Student: The target is a tautomerase from Deinococcus, possibly just one domain of it: MANIKIYGHKAFLDSSKEVLSEAIHKAVVVALQYPLDKKFHRFLPLEEGYFIHPEDRSEKYLDIEIHMFEGRTESTKRALIEQLFTQLEQVGVTRQNVEVILIETPKVNWGIRGKNGADLALNYKVEV

The starting nanobody is: EVQLVESGGGLVQAGGSLRLSCVASGITSNLDFMAWYRQPPGNERDWVATIAKKGTLAADSVKGRFTVSRDNAKNTLYLQMNSLEPEDTATYYCWDMRRQIWGQGTLVTVSS

Structure prediction before any mutation:
Amino acid sequence: MANIKIYGHKAFLDSSKEVLSEAIHKAVVVALQYPLDKKFHRFLPLEEGYFIHPEDRSEKYLDIEIHMFEGRTESTKRALIEQLFTQLEQVGVTRQNVEVILIETPKVNWGIRGKNGADLALNYKVEV
Amino acid sequence: EVQLVESGGGLVQAGGSLRLSCVASGITSNLDFMAWYRQPPGNERDWVATIAKKGTLAADSVKGRFTVSRDNAKNTLYLQMNSLEPEDTATYYCWDMRRQIWGQGTLVTVSS
Repeated sequence: MANIKIYGHKAFLDSSKEVLSEAIHKAVVVALQYPLDKKFHRFLPLEEGYFIHPEDRSEKYLDIEIHMFEGRTESTKRALIEQLFTQLEQVGVTRQNVEVILIETPKVNWGIRGKNGADLALNYKVEV
Repeated sequence: EVQLVESGGGLVQAGGSLRLSCVASGITSNLDFMAWYRQPPGNERDWVATIAKKGTLAADSVKGRFTVSRDNAKNTLYLQMNSLEPEDTATYYCWDMRRQIWGQGTLVTVSS
């Protein structure tokens, strides 16, 4: 399970959200062996003056939070972060403009389609 | 098998225009999330423009001069390049984002 929040400047997100969503999803699919059809993206546009960051970031600055099940190895989490940098760079967002936080939560703390996360049958490995 | 074949490159005077084509054989769906890249001589490959399902995005260096478009009936992606400058000299590549495949490239040379 990967629920993703993408914070960015409104003007940039308004023009780019389709491309950004596809790049971020590709990173998750590659790094986590994640199902192609399980895209849960929330774009959170911030108005001018409401997204403060250092000047060495540009108007393309992204803050990305990925909520996922616990159980991924360190090497898998490192690969996910590197894939995010790689995929976003391929669509014009420099590595300097990307920050990512991975937020792992036990399966029992998830409610998904009327079931507890601990009771779901998954079509991908969590502990990879 | 899916293949991407670029064409339309060549020699053009500064200030001129050129249209590149990328024919995507073996794709039966709409051409979504397709991109143009360019590699100037002796340099790394740089992103130029991407076409999504509903819109397009272009690098700041070509914004207002280059336009990406598609014709799904012909399985063809286009790059319209206007107001060309010597700095636009590069091999231009078509890229399928979802399949992660590249075309072979077409050379554009802009003379001063």

Tutor: All structures and binding effects here are predictions rather than measurements, and they may be mistaken.

Student: Numbering each chain sequentially, the first mutant carries T50I, A52F and K54M in the binder's CDR2. What happens?

Tutor: T50 rests on target V19, while A52 and K54 lie against target E18, with K54 also making a backbone hydrogen bond. Predicted affinity decreases, so the starting design remains the incumbent. No reliable binding arrangement emerges. Larger side chains at 50 and 52 may crowd the target helix, but the three effects cannot be separated.

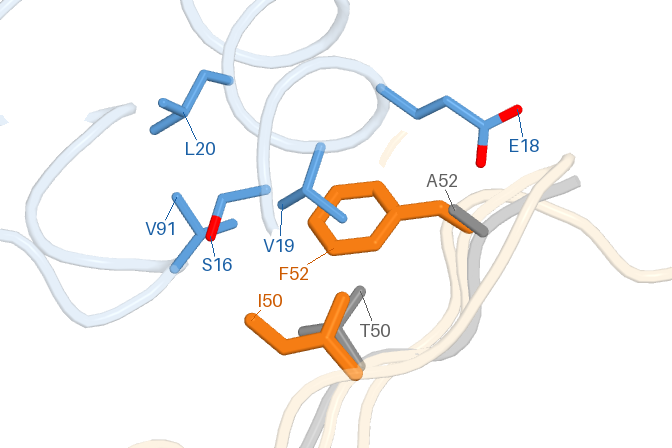
Binder A52F and T50I are overlaid on the starting pose near target E18, V19 and V91, with old side chains gray, new ones orange and target residues blue. The close-ups each come from a single predicted structure, whose polar contacts are dashed; the text goes by what most predictions agree on, which may be fewer bonds.

Student: What about A52N, L57S and R98E?

Tutor: A52 touches target E18, and L57 grazes target S15, S16 and V91. R98, in CDR3, forms a salt bridge with target E22 and a backbone hydrogen bond to target K26. The mutant is inferior by the score and cannot be placed with confidence. Turning a positive charge negative beside E22 could cause repulsion, though the other substitutions may contribute.

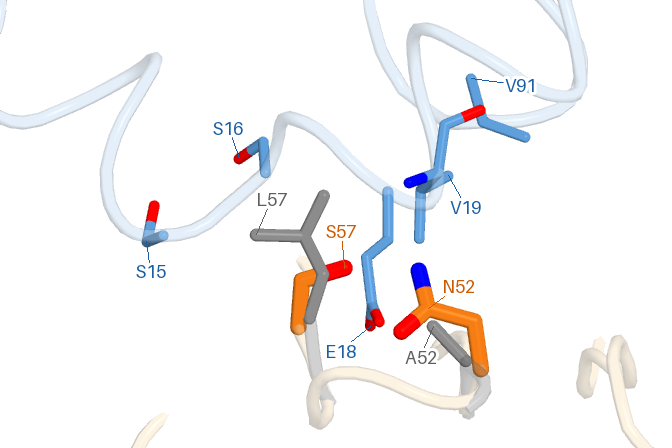
Binder A52N and L57S are overlaid on the starting pose near target S16, E18 and V19.

Student: And R98Y alone, replacing the arginine that pairs with target E22?

Tutor: Predicted affinity increases greatly, and this becomes the incumbent. Y98 hydrogen-bonds to E22 and lies against target K26 and L36. Tyrosine probably suits this spot by offering a polar tip to the acid and a ring to the nearby hydrocarbon.

Other contacts shift too. Binder F33 leaves target E18 and V19 and gains A23. Binder T50 reaches target V91, binder A52 reaches target V19, and binder Y37 stops packing against target Q90.

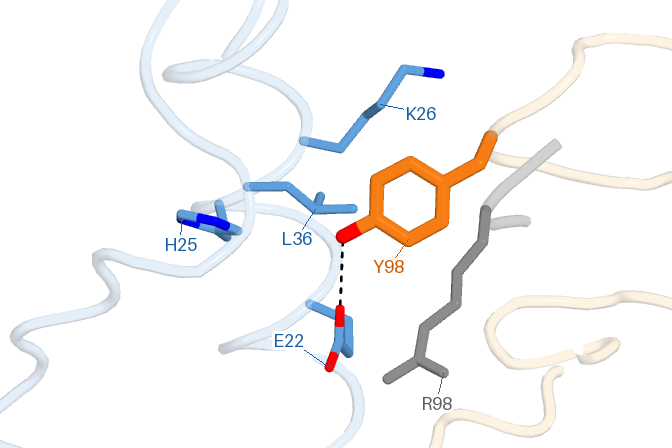
Binder R98Y is shown with target E22, H25, K26 and L36.

Student: How do T28D, S29D and Q100D fare on that background?

Tutor: T28 and S29, in CDR1, have no lasting contact with the target, and Q100 only brushes target K26. Together the substitutions are predicted to be helpful, and all three join Y98 in the incumbent. None of the aspartates holds a steady contact, although binder W95 now rests against target Q90. Longer-range attraction to K26 is conceivable, but the contacts do not settle the cause.

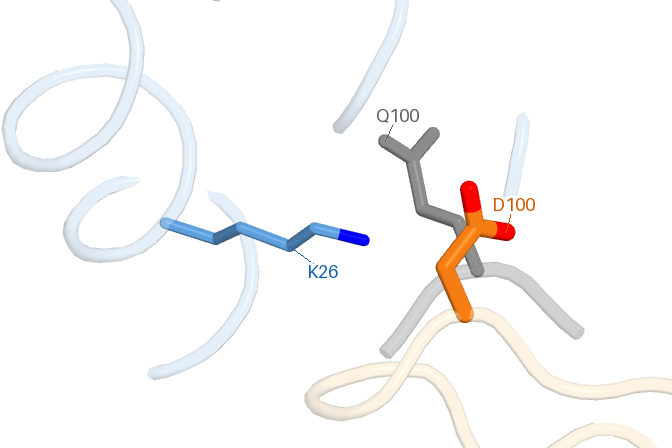
Binder Q100D is shown with target K26.

Student: What does Y98E do?

Tutor: It replaces the tyrosine that bonds to target E22 and covers target K26 and L36. Predicted affinity is far lower, with no dependable pose. Glutamate lacks the ring and would put a negative charge near E22, which probably outweighs any attraction to K26.

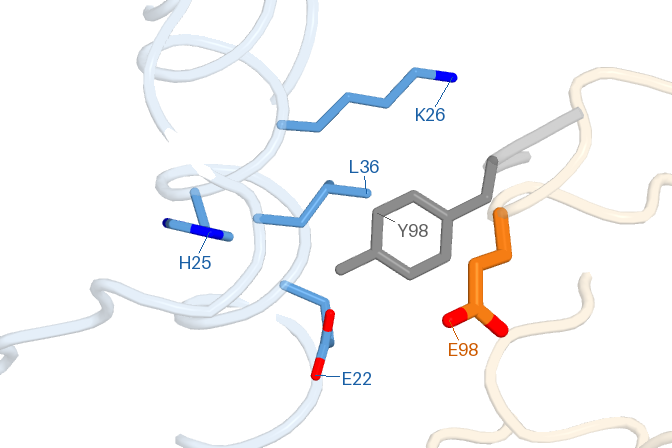
Binder Y98E is shown with target E22, H25, K26 and L36.

Student: Suppose we combine T50L, A52F and Y98F.

Tutor: In the incumbent, T50 touches target V19 and V91, A52 touches V19, and Y98 bonds to target E22. The combination is expected to hurt badly, and its placement is uncertain. Phenylalanine at 98 keeps the ring but lacks the hydroxyl, while the other two substitutions add bulk near V19. Either change could be responsible.

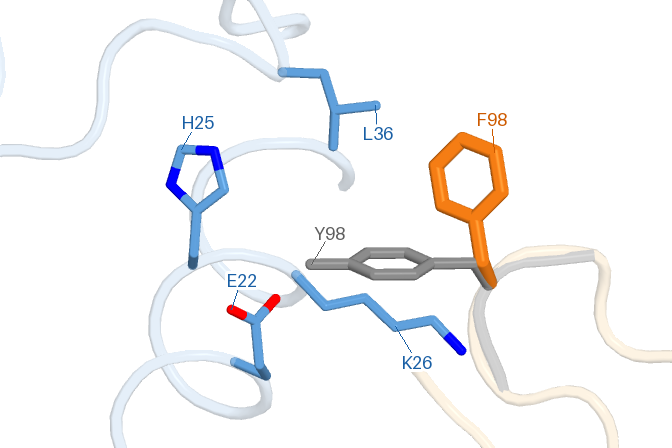
Binder Y98F is overlaid on the incumbent's pose beside target E22, K26 and L36.

Student: What about T56Y?

Tutor: T56 makes only glancing contact with target S15 and V19. This mutant is inferior by the score. Y56 skims the same two residues, so the ring finds no new surface to cover. The contacts leave the decline unexplained.

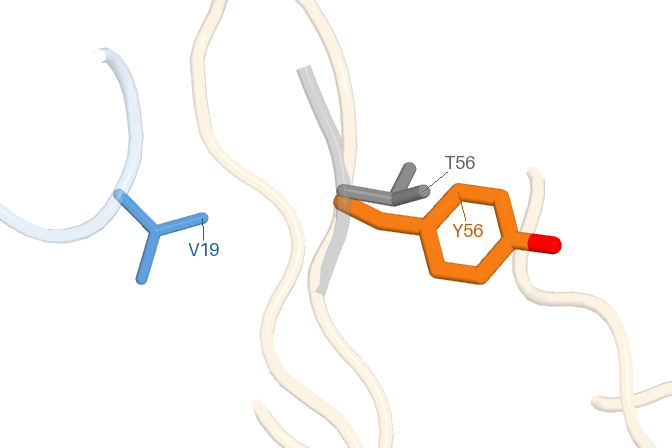
Binder T56Y is shown with target V19.

Student: How about F33P, G55T and L57M?

Tutor: F33 lies against target E22 and A23, G55 just grazes target E18 and V19, and L57 rests on target S16 and V19. Predicted affinity decreases. Yet T55 gains hydrogen bonds to E18, M57 additionally reaches target F12, and binder M97 and Y98 pack more against the helix around E22. P33 keeps E22 but loses A23. Giving up the aromatic ring or constraining the backbone may cost more than the new contacts return.

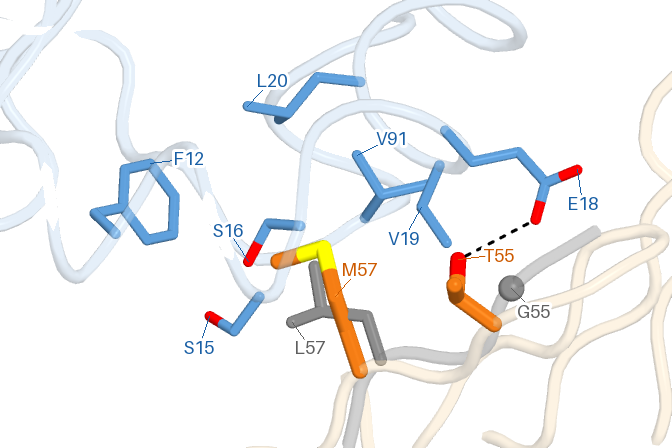
Binder L57M and G55T are shown with target F12, S16, E18 and V19.

Student: And N30G, A52V and M97P?

Tutor: N30 has no stable partner, and A52 sits against target V19. M97 touches target Q90 and makes a backbone hydrogen bond to target K26. The set is predicted to be very harmful, and no convincing complex forms. Proline restricts the backbone and lacks an amide hydrogen, so it might distort CDR3. Valine might also be too large at 52.

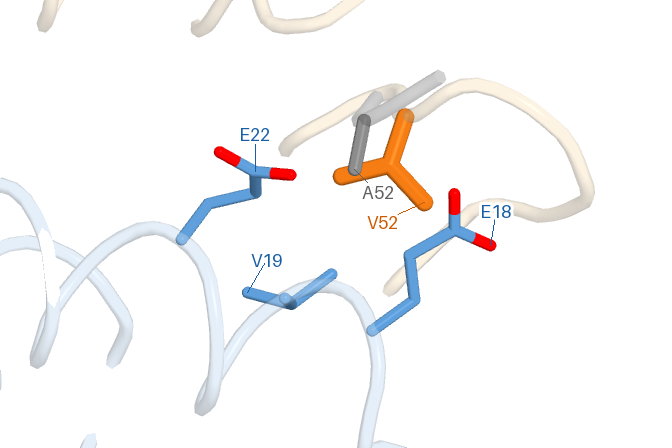
Binder A52V is shown with target E18, V19 and E22.

Student: What happens with K54N alone?

Tutor: In the incumbent, K54 has only a faint contact with target E18. Predicted affinity is lower with asparagine, whose contact is just as faint. Lysine's positive charge may attract the glutamate even without close packing.

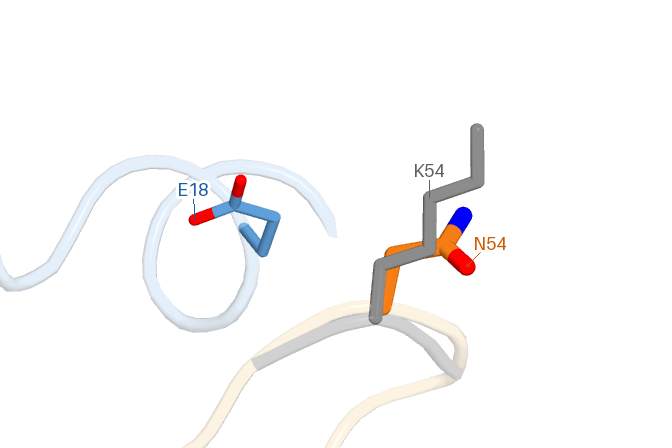
Binder K54N is shown with target E18.

Student: Consider G55W, T56L and W95H.

Tutor: G55 skims target E18 and V19, T56 skims target S15 and V19, and W95 rests on target Q90. The mutant is far inferior by the score. W55 packs against E18 and hydrogen-bonds to it, and binder D100 gains a salt bridge with target K26. However, L56 retains only its light touch on S15, and H95 has no steady contact. Losing the large ring at Q90 may matter, as may replacing a flexible glycine, but neither is tested alone.

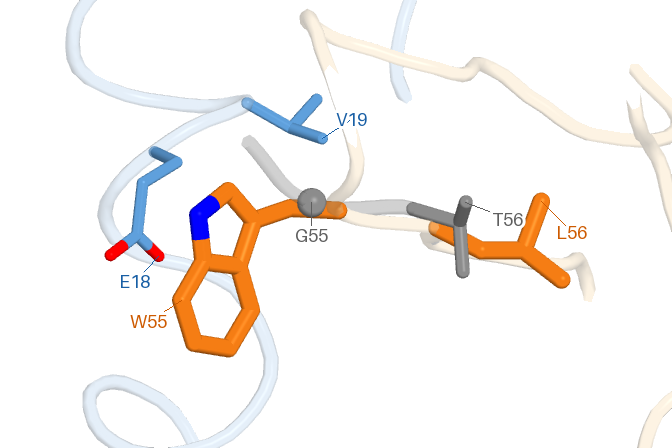
Binder G55W and T56L are shown with target E18 and V19.

Student: What of F33Y, A52E and K54N?

Tutor: F33 covers target E22 and A23, A52 meets target V19, and K54 brushes target E18. Predicted affinity decreases sharply, leaving no trustworthy pose. K54N is already unfavorable by itself. A52E may add to that by placing an acid against nonpolar V19, close to acidic E18 and E22. The effect of F33Y remains unknown.

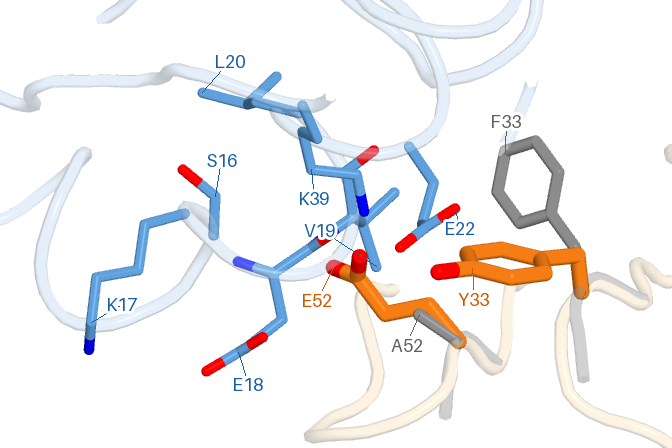
Binder F33Y and A52E are overlaid on the incumbent's pose near target E18, V19 and E22.

Student: What does T50S do?

Tutor: T50 touches both target V19 and V91. The substitution is predicted to be harmless but brings no clear gain, so the incumbent keeps threonine. S50 retains V19 and loses V91, suggesting that threonine's extra methyl group contributes little.

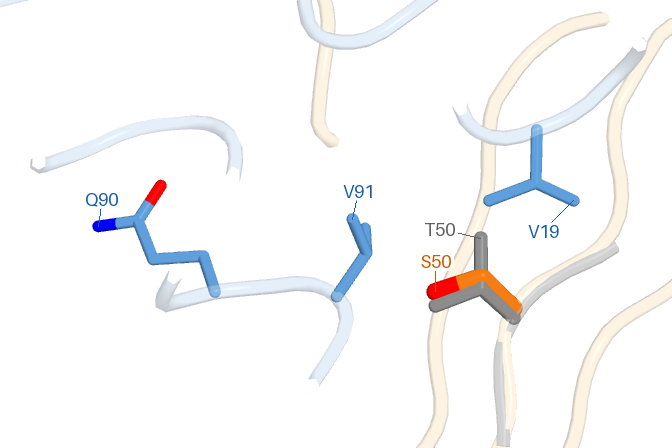
Binder T50S is shown with target V19, Q90 and V91.

Student: And K54R, T56N and L57Y?

Tutor: K54 lightly touches target E18, T56 lightly touches target S15 and V19, and L57 lies against target S16 and V19. Predicted affinity is much lower, and the binder has no well-defined placement. Arginine preserves the positive charge, so suspicion falls more on a bulky tyrosine against the helix, though any of the three could be at fault.

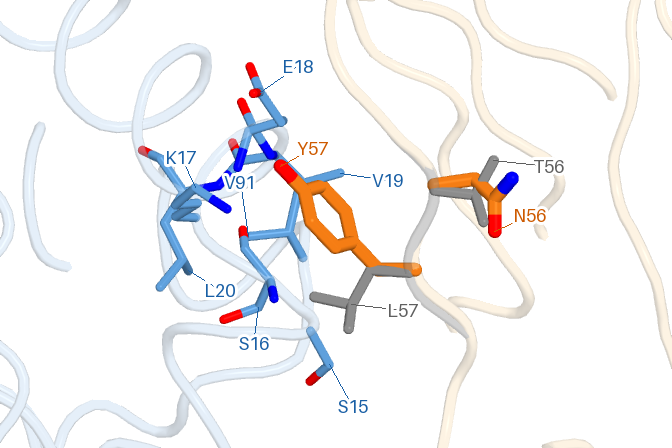
Binder L57Y and T56N are overlaid on the incumbent's pose near target S15, S16 and V19.

Student: How do F33L, T50I and Y98S fare?

Tutor: F33 contacts target E22 and A23, T50 contacts target V19 and V91, and Y98 spans target E22, K26 and L36. These substitutions are expected to hurt greatly, and the pose is unresolved. Serine has a hydroxyl but is probably too short to stand in for tyrosine, and the ring at 33 disappears too.

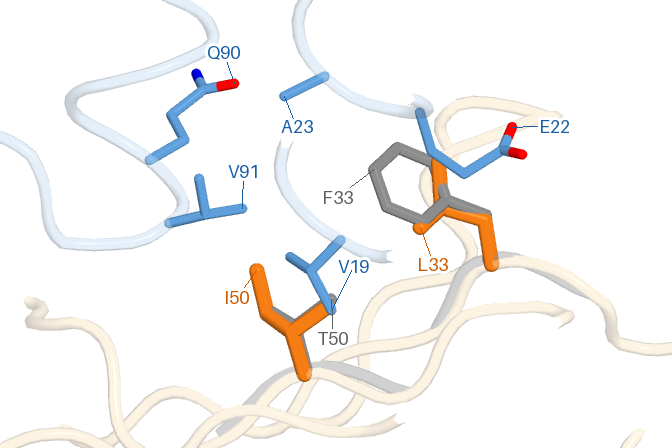
Binder F33L and T50I are overlaid on the incumbent's pose near target V19, E22, A23 and V91.

Student: What if F33L and Y98S come with L57F instead?

Tutor: F33 and Y98 both meet target E22, as before, and L57 rests on target S16 and V19. This mutant is far inferior by the score, again without a credible pose. The shared loss of rings at 33 and 98 is a plausible cause, although L57F could do its own damage.

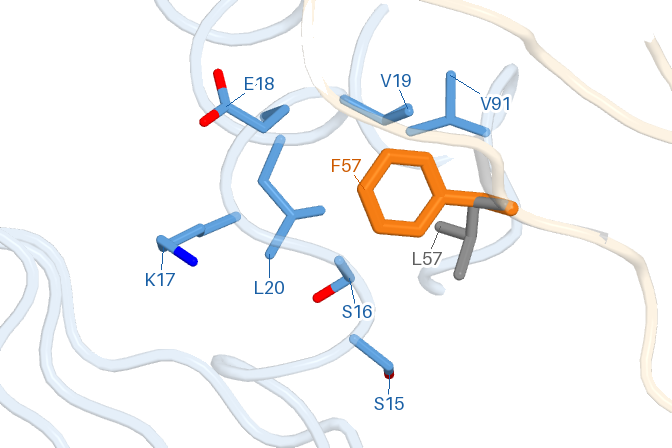
Binder L57F is overlaid on the incumbent's pose near target S16, V19 and V91.

Student: Which design is best overall?

Tutor: The one carrying T28D, S29D, R98Y and Q100D. Its predicted affinity is far higher than the starting design's, and its interface is modelled with moderate confidence. Its sequence is: EVQLVESGGGLVQAGGSLRLSCVASGIDDNLDFMAWYRQPPGNERDWVATIAKKGTLAADSVKGRFTVSRDNAKNTLYLQMNSLEPEDTATYYCWDMYRDIWGQGTLVTVSS

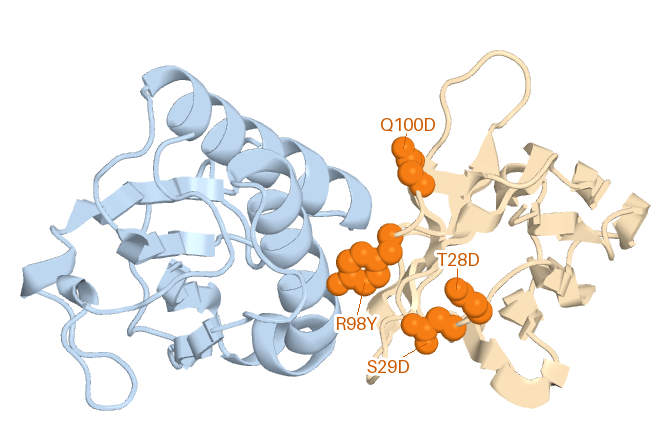
The whole final complex is shown with the target pale blue, the binder pale orange and the side chains that differ from the start as orange spheres.

Student: So what does this target want from a binder?

Tutor: The predictions favor covering the target's helical surface from S16 to K26, along with Q90 and V91. The clearest preference is tyrosine at binder position 98, hydrogen-bonding to target E22 and packing against K26 and L36. It outperforms both arginine and glutamate there.

Near target V19, they favor a small threonine or serine at binder 50, alanine at 52 and leucine at 57, with lysine at 54 near target E18. Binder F33 supplies a ring over target E22 and A23, while W95 and M97 rest on target Q90. Support for 33, 52, 57, 95 and 97 comes only from combined substitutions, as does the benefit of aspartates at 28, 29 and 100. In the framework, untested Y37 bonds to the backbone of target Q90, and untested W47 covers target V91 and G92.

The predictions argue against an acid facing target E22, extra bulk around target V19, and giving up the binder's aromatic contacts in exchange for hydrogen bonds to target E18.